# Substitutions in a minibinder against a MazZ domain protein

The target was a dATP/dGTP diphosphohydrolase MazZ domain-containing protein from Actinomycetes.

Target sequence: MSLQDVLAEVAEERARQDAKWGPQNHPDGTGMAYGLSAVPELDVDFAKQRCDAAFARGAGTWEHILYEEFCEAMAEDDPVRLRAELLQTAAVAVHWIEALDRRHASRQLAQQ

Starting minibinder, 91 residues: MKIEIKLSSPNLIRVLAQFKVKGKEVYLFLGLKKNSDGTFSVYLPMFIIIEPDNSERIVYLGKVASAKTQEEGMKKVFETIKKVEEWVKSQ

The predicted pose of the binder on its target:
């Protein structure tokens, strides 16, 4: 499935969400004052080092990449930087879906 | 042992420690956070152990010490690193 196909499916899900709940506006809940973690910067350090170490030893996964993006977004106090982190997080999720689709397609062909 | 010290804000010193012991690679993520009352908290929320078979193990902790001064706090940061090294060595 191509990048454009996955993006179309994401847009369809957003349309379903709008149909179900209508427009929504919630506070961000991110950054030092409101985050889940007492020291979000250490969560970012952890996620980065864990990801780097895993890929250096050939054990890196999509989870390592996505978790790092998540931690970076959760640590953001600034809305402009938060927007950028959320775009990066969404792009990793989209890329992971493409990988799942390629893997599924390959398995179907191998079973023929 | 490699130690990296980062000043991320006026109220937080981050200390990343890396060492190898008994074929295990260990990464520690420590913070010395200045509290609103002027005291300090030492955090070690988690650390990573990479086993000889390349599997990862994550140990979760949290706040591990208190201090009245930055100097005392940093001493406790380094003491914590040594305690973790000793603990991993004993495994």
């Amino acid at each position: 499935m191509s990048l454009q196909d996955v993006l179309a499916e994401v847009a369809e899900e957003r349309a379903r969400q709008d149909a179900k709940w209508g427009p929504q506006n919630h506070p961000d809940g991110t950054g030092m004052a409101y985050g889940l973690s007492a020291v979000p910067e250490l969560d970012v350090d952890f996620a980065k080092q864990r990801c780097d170490a895993a890929f250096a030893r050939g054990a890196g996964t999509w989870e390592h990449i996505l978790y790092e993006e998540f931690c970076e977004a959760m640590a953001e106090d600034d809305p402009v930087r938060l927007r950028a982190e959320l775009l990066q997080t969404a792009a990793v999720a989209v890329h992971w879906i493409e990988a799942l689709d390629r893997r599924h397609a390959s398995r179907q062909l191998a079973q023929q | 042992m490699k130690i990296e010290i980062k000043l991320s804000s006026p109220n937080l010193i981050r200390v990343l420690a890396q060492f190898k012991v008994k074929g295990k690679e260990v990464y520690l993520f420590l913070g010395l956070k200045k509290n609103s009352d002027g005291t300090f908290s030492v955090y070690l929320p988690m650390f990573i152990i990479i086993e000889p078979d390349n599997s990862e193990r994550i140990v979760y902790l949290g706040k591990v010490a208190s201090a009245k001064t930055q100097e005392e706090g940093m001493k406790k940061v380094f003491e914590t690193i040594k305690k973790v090294e000793e603990w991993v060595k004993s495994q």

The site ran from target loop residues Ala38 and Val39 along a helical surface spanning Glu41 to Arg57, with His64 nearby. The binder faced it mainly with its β-strands. All structures and binding outcomes here were computed, and none was measured experimentally.

Each mutant was made from, and compared with, the best design so far. Substitutions were carried forward only where stated.

## Asn54→Gly

Binder Asn54, in strand 6, lay against target Arg57 and hydrogen-bonded to it through its own backbone. With glycine there, predicted affinity held. The side-chain contact disappeared but the backbone bond survived, suggesting that the asparagine side chain added little.

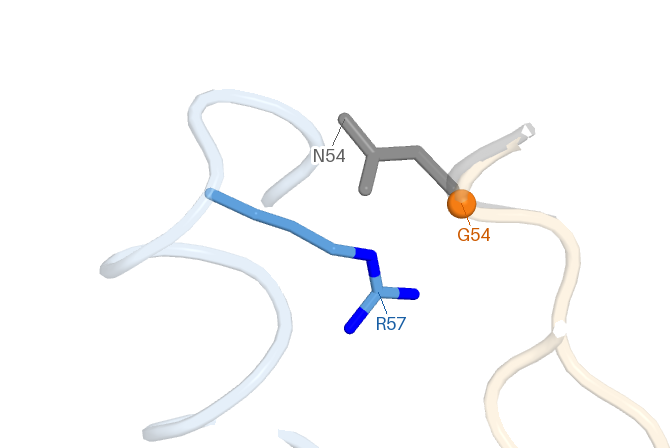
Asn54→Gly beside target Arg57, with the old side chain in gray, the new residue in orange and the target in blue. The close-ups each come from a single predicted structure, whose polar contacts are dashed; the description keeps to bonds found in a majority of the models.

## Glu56→Gln

Binder Glu56, in strand 6, formed a salt bridge with target Arg50 and a hydrogen bond with target His64. In the glutamine mutant, the predicted interaction was greatly weakened. The binder could not be placed reliably, so its new contacts were unknown. Glutamine has nearly the same shape but no charge, which pointed to the salt bridge as the important loss.

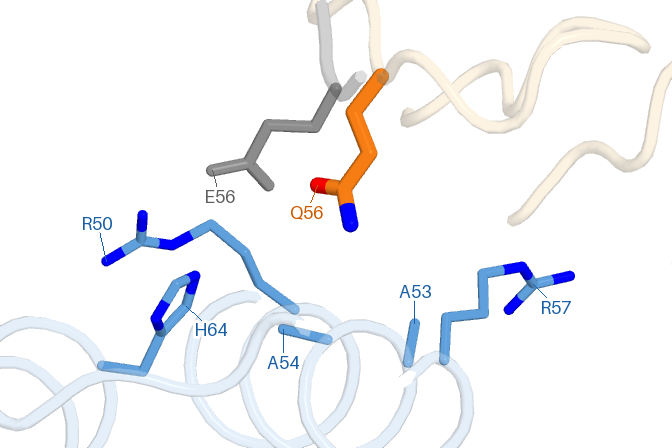
Glu56→Gln with target Arg50, Arg57 and His64.

## Met46→Gln

Binder Met46, in strand 5, rested on target Phe46. The glutamine mutant was predicted to associate more readily and became the best design so far. Gln46 kept that contact and added a hydrogen bond to target Asp43. A polar tip probably suited this spot between a ring and an acid, even though binder Arg14 and Leu16 lost packing against target Asp45.

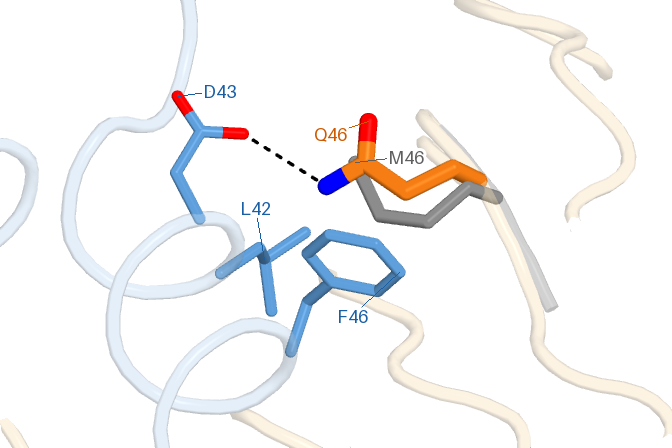
Met46→Gln with target Leu42, Asp43 and Phe46.

## Ile50→Met

Binder Ile50, in strand 5, leaned against target Arg57. According to the model, methionine decreased binding. It reached target Ala53 as well as Arg57, so the contacts alone did not explain the loss. Holding a more flexible side chain in place may have cost more than the added contact returned.

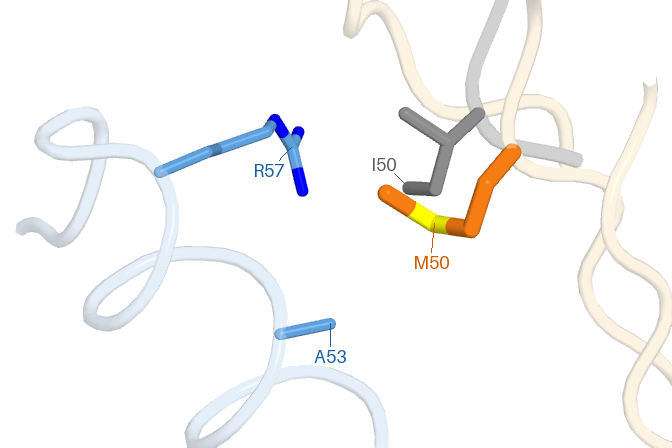
Ile50→Met beside target Ala53 and Arg57.

## Tyr27→Phe

Binder Tyr27, in strand 3, contacted target Gln49. After substitution with phenylalanine, predicted affinity stayed about level. The ring still met target Gln49 and also touched Ala53, so the tyrosine hydroxyl appeared dispensable.

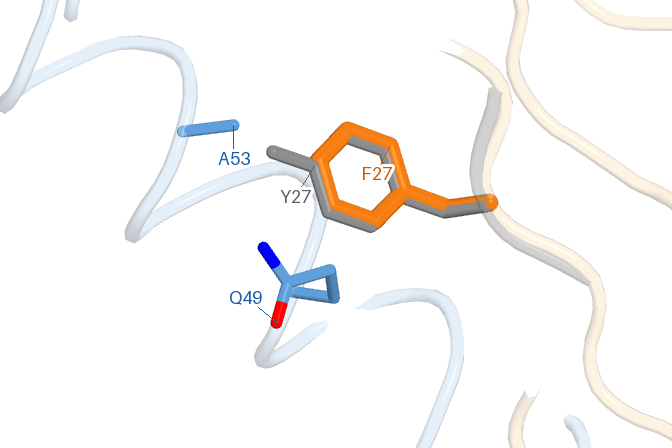
Tyr27→Phe with target Gln49 and Ala53.

## Arg14→Lys

Binder Arg14, in strand 2, touched target Leu42 and formed a salt bridge with target Asp45. In the lysine mutant, the modelled interaction was preserved. Lys14 kept both contacts and also paired with target Glu41, which gained a hydrogen bond from binder Ser8. Either positive residue seemed adequate, and the added polar contacts brought no evident benefit.

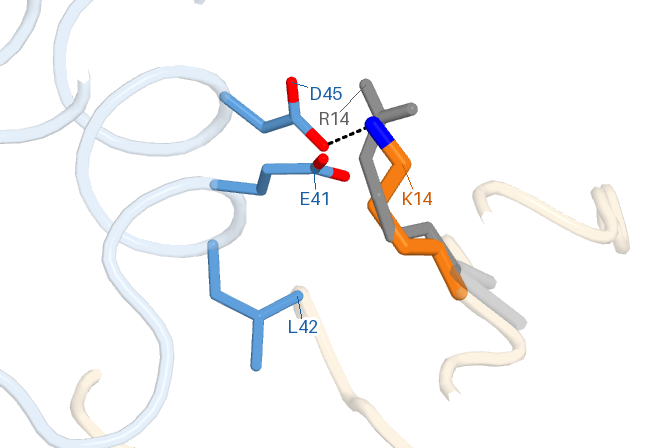
Arg14→Lys with target Glu41, Leu42 and Asp45.

## Ile48→Val

Binder Ile48, in strand 5, sat against target Phe46 and Arg50. The valine mutant was predicted to associate less readily. One carbon smaller, it still touched target Phe46 but no longer reached Arg50, the likely cause of the decline. Binder Asn54 also swapped its backbone bond to target Arg57 for a side-chain one.

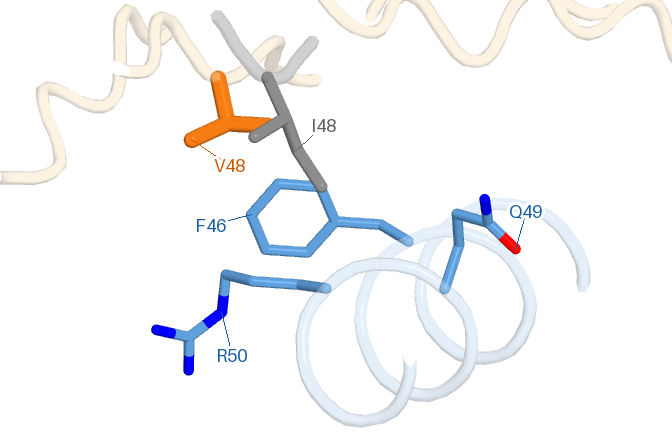
Ile48→Val with target Phe46, Gln49 and Arg50.

## Lys33→Ser

Binder Lys33, in strand 3, hydrogen-bonded to the backbone of target Ala38. The model indicated that serine reduced binding. Ser33 made no lasting contact with the target. Serine can also donate a hydrogen bond, but it was presumably too short to reach the loop.

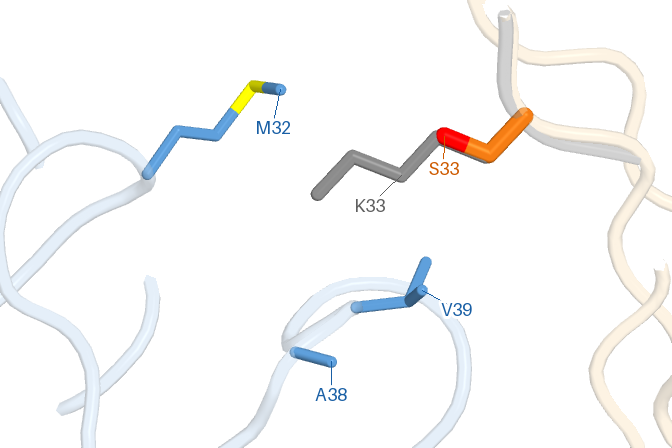
Lys33→Ser near target Met32, Ala38 and Val39.

## Ile58→Trp

Binder Ile58, in strand 6, touched target Phe46 and Arg50. As a result of the change to tryptophan, predicted affinity fell sharply. Trp58 kept both partners and added target Tyr67, so the contacts offered no clear explanation. The bulky indole may have fitted poorly where the smaller isoleucine had sat.

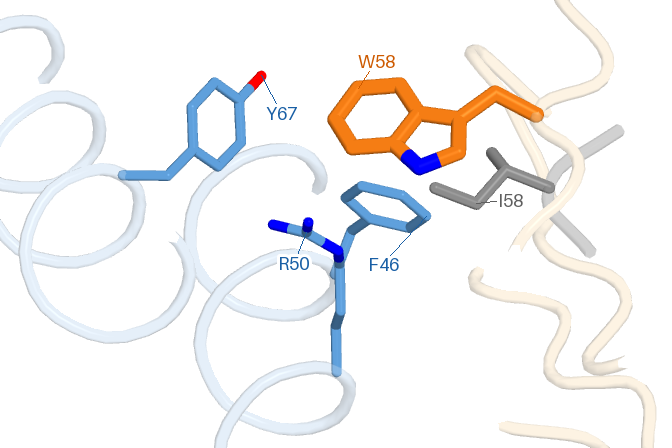
Ile58→Trp with target Phe46, Arg50 and Tyr67.

## Tyr27→Met

Methionine replaced the binder's Tyr27 ring, which lay on target Gln49. The predicted interaction was maintained. Met27 only grazed target Gln49 and Ala53, suggesting that this position needed neither an aromatic ring nor tight packing.

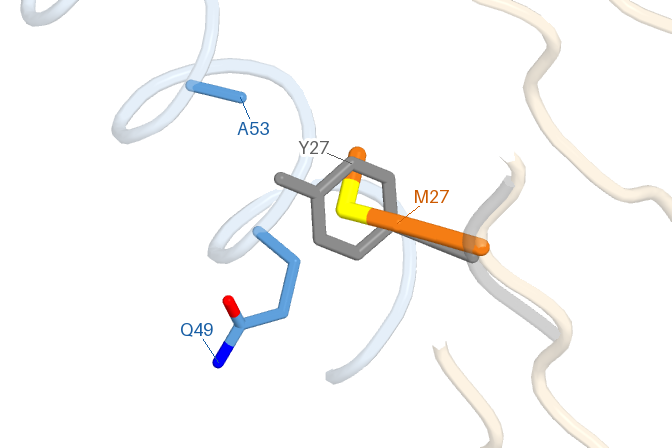
Tyr27→Met beside target Gln49 and Ala53.

## Tyr27→Asn

The same binder tyrosine, still against target Gln49, was changed to asparagine. This mutant was predicted to bind less readily. Asn27 still touched target Gln49, so contact alone was not enough. Since phenylalanine and methionine were tolerated, the position probably preferred a larger, less polar side chain.

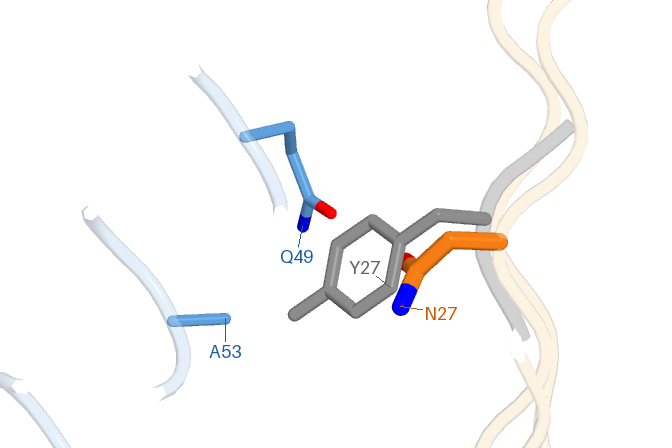
Tyr27→Asn beside target Gln49 and Ala53.

## Phe29→Ala

Binder Phe29, in strand 3, spread across target Asp45, Phe46 and Gln49. According to the model, alanine increased binding, and it was carried forward with Gln46. Ala29 touched only target Asp45, but other binder residues gained: Leu16 returned to target Asp45, Ile48 reached target Gln49, and the Leu28 backbone hydrogen-bonded to that same glutamine. Removing the ring probably let the sheet settle closer to the helix.

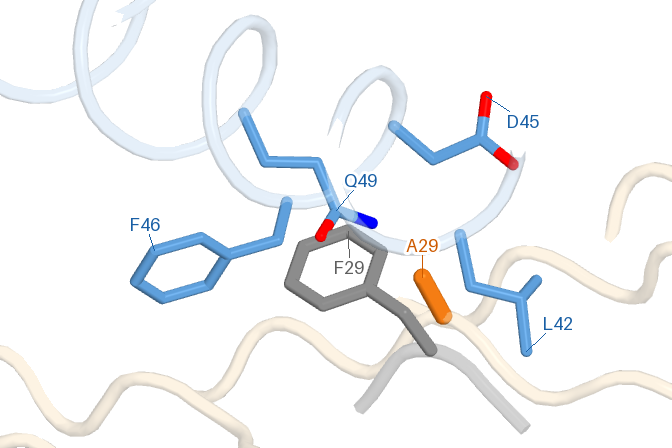
Phe29→Ala with target Leu42, Asp45, Phe46 and Gln49.

## Gln46→Arg

Binder Gln46 hydrogen-bonded to target Asp43 and rested on target Phe46. With arginine, predicted affinity held. Arg46 kept the ring contact, formed a salt bridge with target Asp43 and hydrogen-bonded to target Tyr67. The cost of taking a charge out of water may have offset those gains.

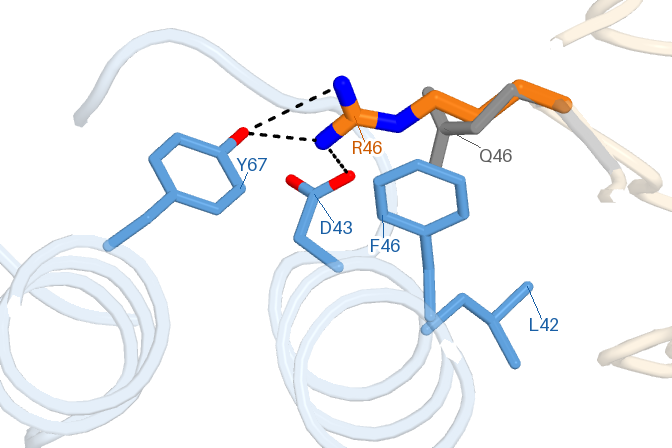
Gln46→Arg with target Asp43, Phe46 and Tyr67.

## Ile50→Leu

Binder Ile50, lying against target Arg57, was exchanged for its isomer leucine. The modelled interaction was preserved. Leu50 made the same contact. Taken with the methionine result, this suggested that a branched aliphatic side chain suited the position, wherever the branch fell.

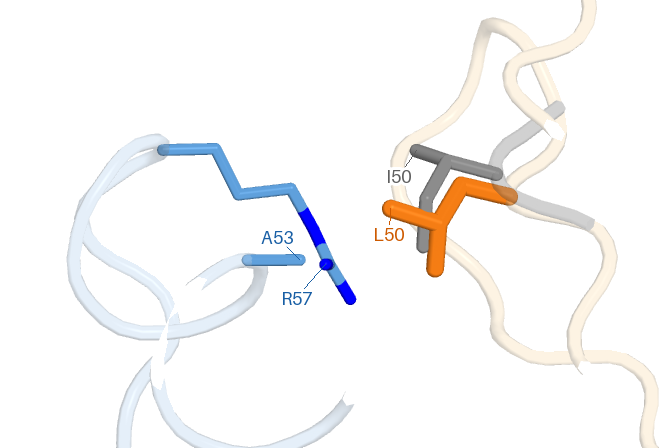
Ile50→Leu beside target Ala53 and Arg57.

## Ile48→Leu

Binder Ile48 now touched target Phe46, Gln49 and Arg50. The leucine mutant was predicted to associate more readily and became the best design so far. Leu48 contacted only target Arg50, so broader contact was not the explanation. Leucine branches farther from the backbone and may have fitted better along the arginine that valine had failed to reach.

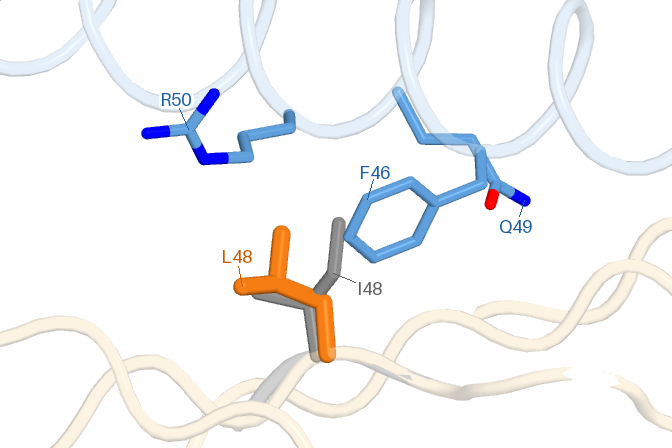
Ile48→Leu with target Phe46, Gln49 and Arg50.

## Gly31→Ile

Binder Gly31, in strand 3, made only glancing contact with target Leu42. In the model, isoleucine decreased binding severely. No dependable bound arrangement emerged. A plausible reading was that a branched side chain had no room between the sheet and the target.

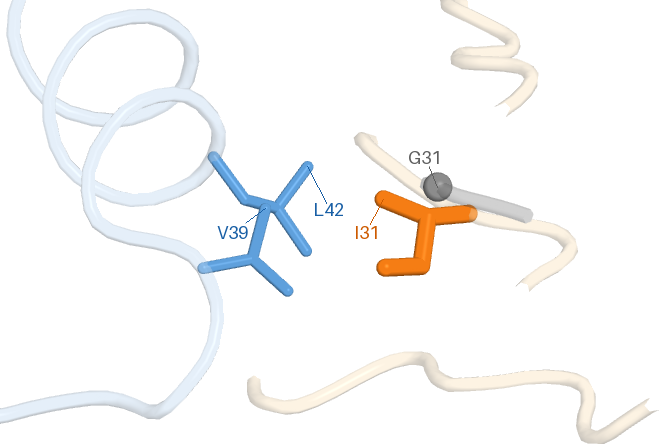
Gly31→Ile near target Val39 and Leu42.

## Ala29→Val

Binder Ala29 sat against target Asp45. On substitution with valine, predicted affinity decreased. Val29 touched target Leu42 as well as Asp45, and binder Arg14 regained packing on that aspartate. However, binder Leu16 lost it, and the bond from binder Leu28 to target Gln49 disappeared. Even modest bulk seemed to disturb the close fit.

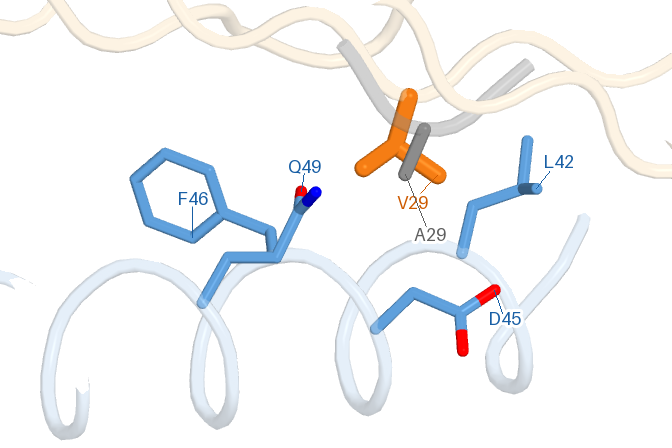
Ala29→Val with target Leu42, Asp45 and Gln49.

## Ala29→Tyr

Tyrosine replaced binder Ala29, whose only partner was target Asp45. The predicted interaction was much weaker. Tyr29 covered target Asp45, Phe46 and Gln49 and hydrogen-bonded to the last, but the binder's Leu16 contact and Leu28 backbone bond were lost again. Like phenylalanine, it probably propped the surfaces apart.

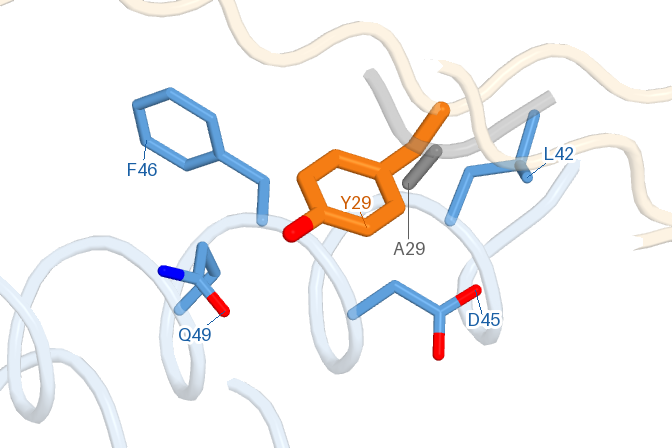
Ala29→Tyr with target Asp45, Phe46 and Gln49.

## Gly31→Met

Binder Gly31, just brushing target Leu42, was changed to methionine. The mutant was predicted to associate far less readily. Met31 lay against target Val39 and Leu42, while binder Leu12 lost target Val39 and Glu41, and binder Ala29 lost target Asp45. Even a flexible side chain apparently displaced its neighbours.

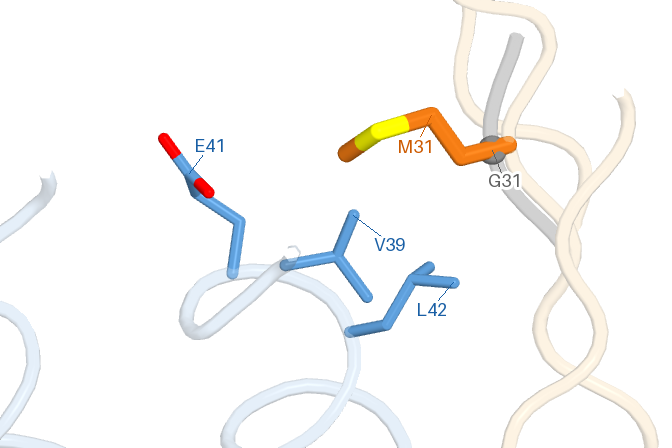
Gly31→Met with target Val39, Glu41 and Leu42.

## The final design and what the target wants

The best design overall combined Met46→Gln, Phe29→Ala and Ile48→Leu, and was predicted to bind far better than the start.

Final sequence: MKIEIKLSSPNLIRVLAQFKVKGKEVYLALGLKKNSDGTFSVYLPQFLIIEPDNSERIVYLGKVASAKTQEEGMKKVFETIKKVEEWVKSQ

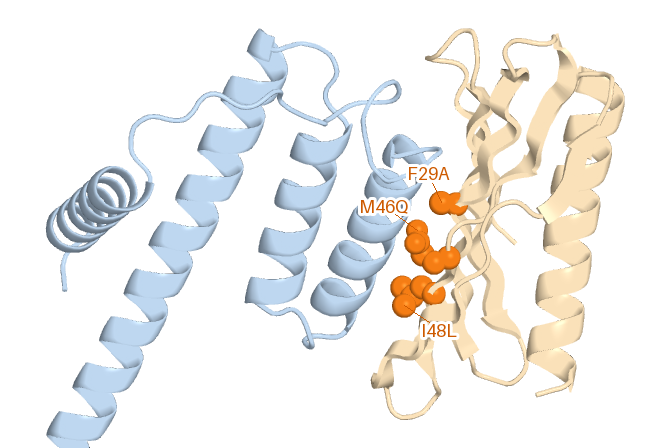
The final complex, with the target in pale blue, the binder in pale orange and the side chains that differ from the start as orange spheres.

The predictions favored very small binder residues opposite target Leu42 and Asp45: glycine at 31 and alanine at 29. Every larger residue tried at either position fared worse, probably by keeping the surrounding sheet from seating well.

Around that patch, they favored well-matched polar groups on the binder. These were a negative charge at 56 for target Arg50 and His64, glutamine or arginine at 46 for target Asp43 and Phe46, and lysine at 33 to reach the target Ala38 backbone. Either arginine or lysine served at binder position 14, opposite target Asp45.

For packing, the predictions favored medium-sized branched binder residues: leucine at 48 against target Arg50, isoleucine or leucine at 50 against target Arg57, and isoleucine at 58 against target Phe46. Binder position 27 accepted tyrosine, phenylalanine or methionine, and 54 tolerated glycine.

The binder changes they disfavored were added bulk at 29, 31 or 58, loss of the charge at 56, shorter side chains at 33 or 48, methionine at 50 and asparagine at 27. Extra contacts from one side chain were a poor guide to predicted binding, especially when its neighbours lost theirs.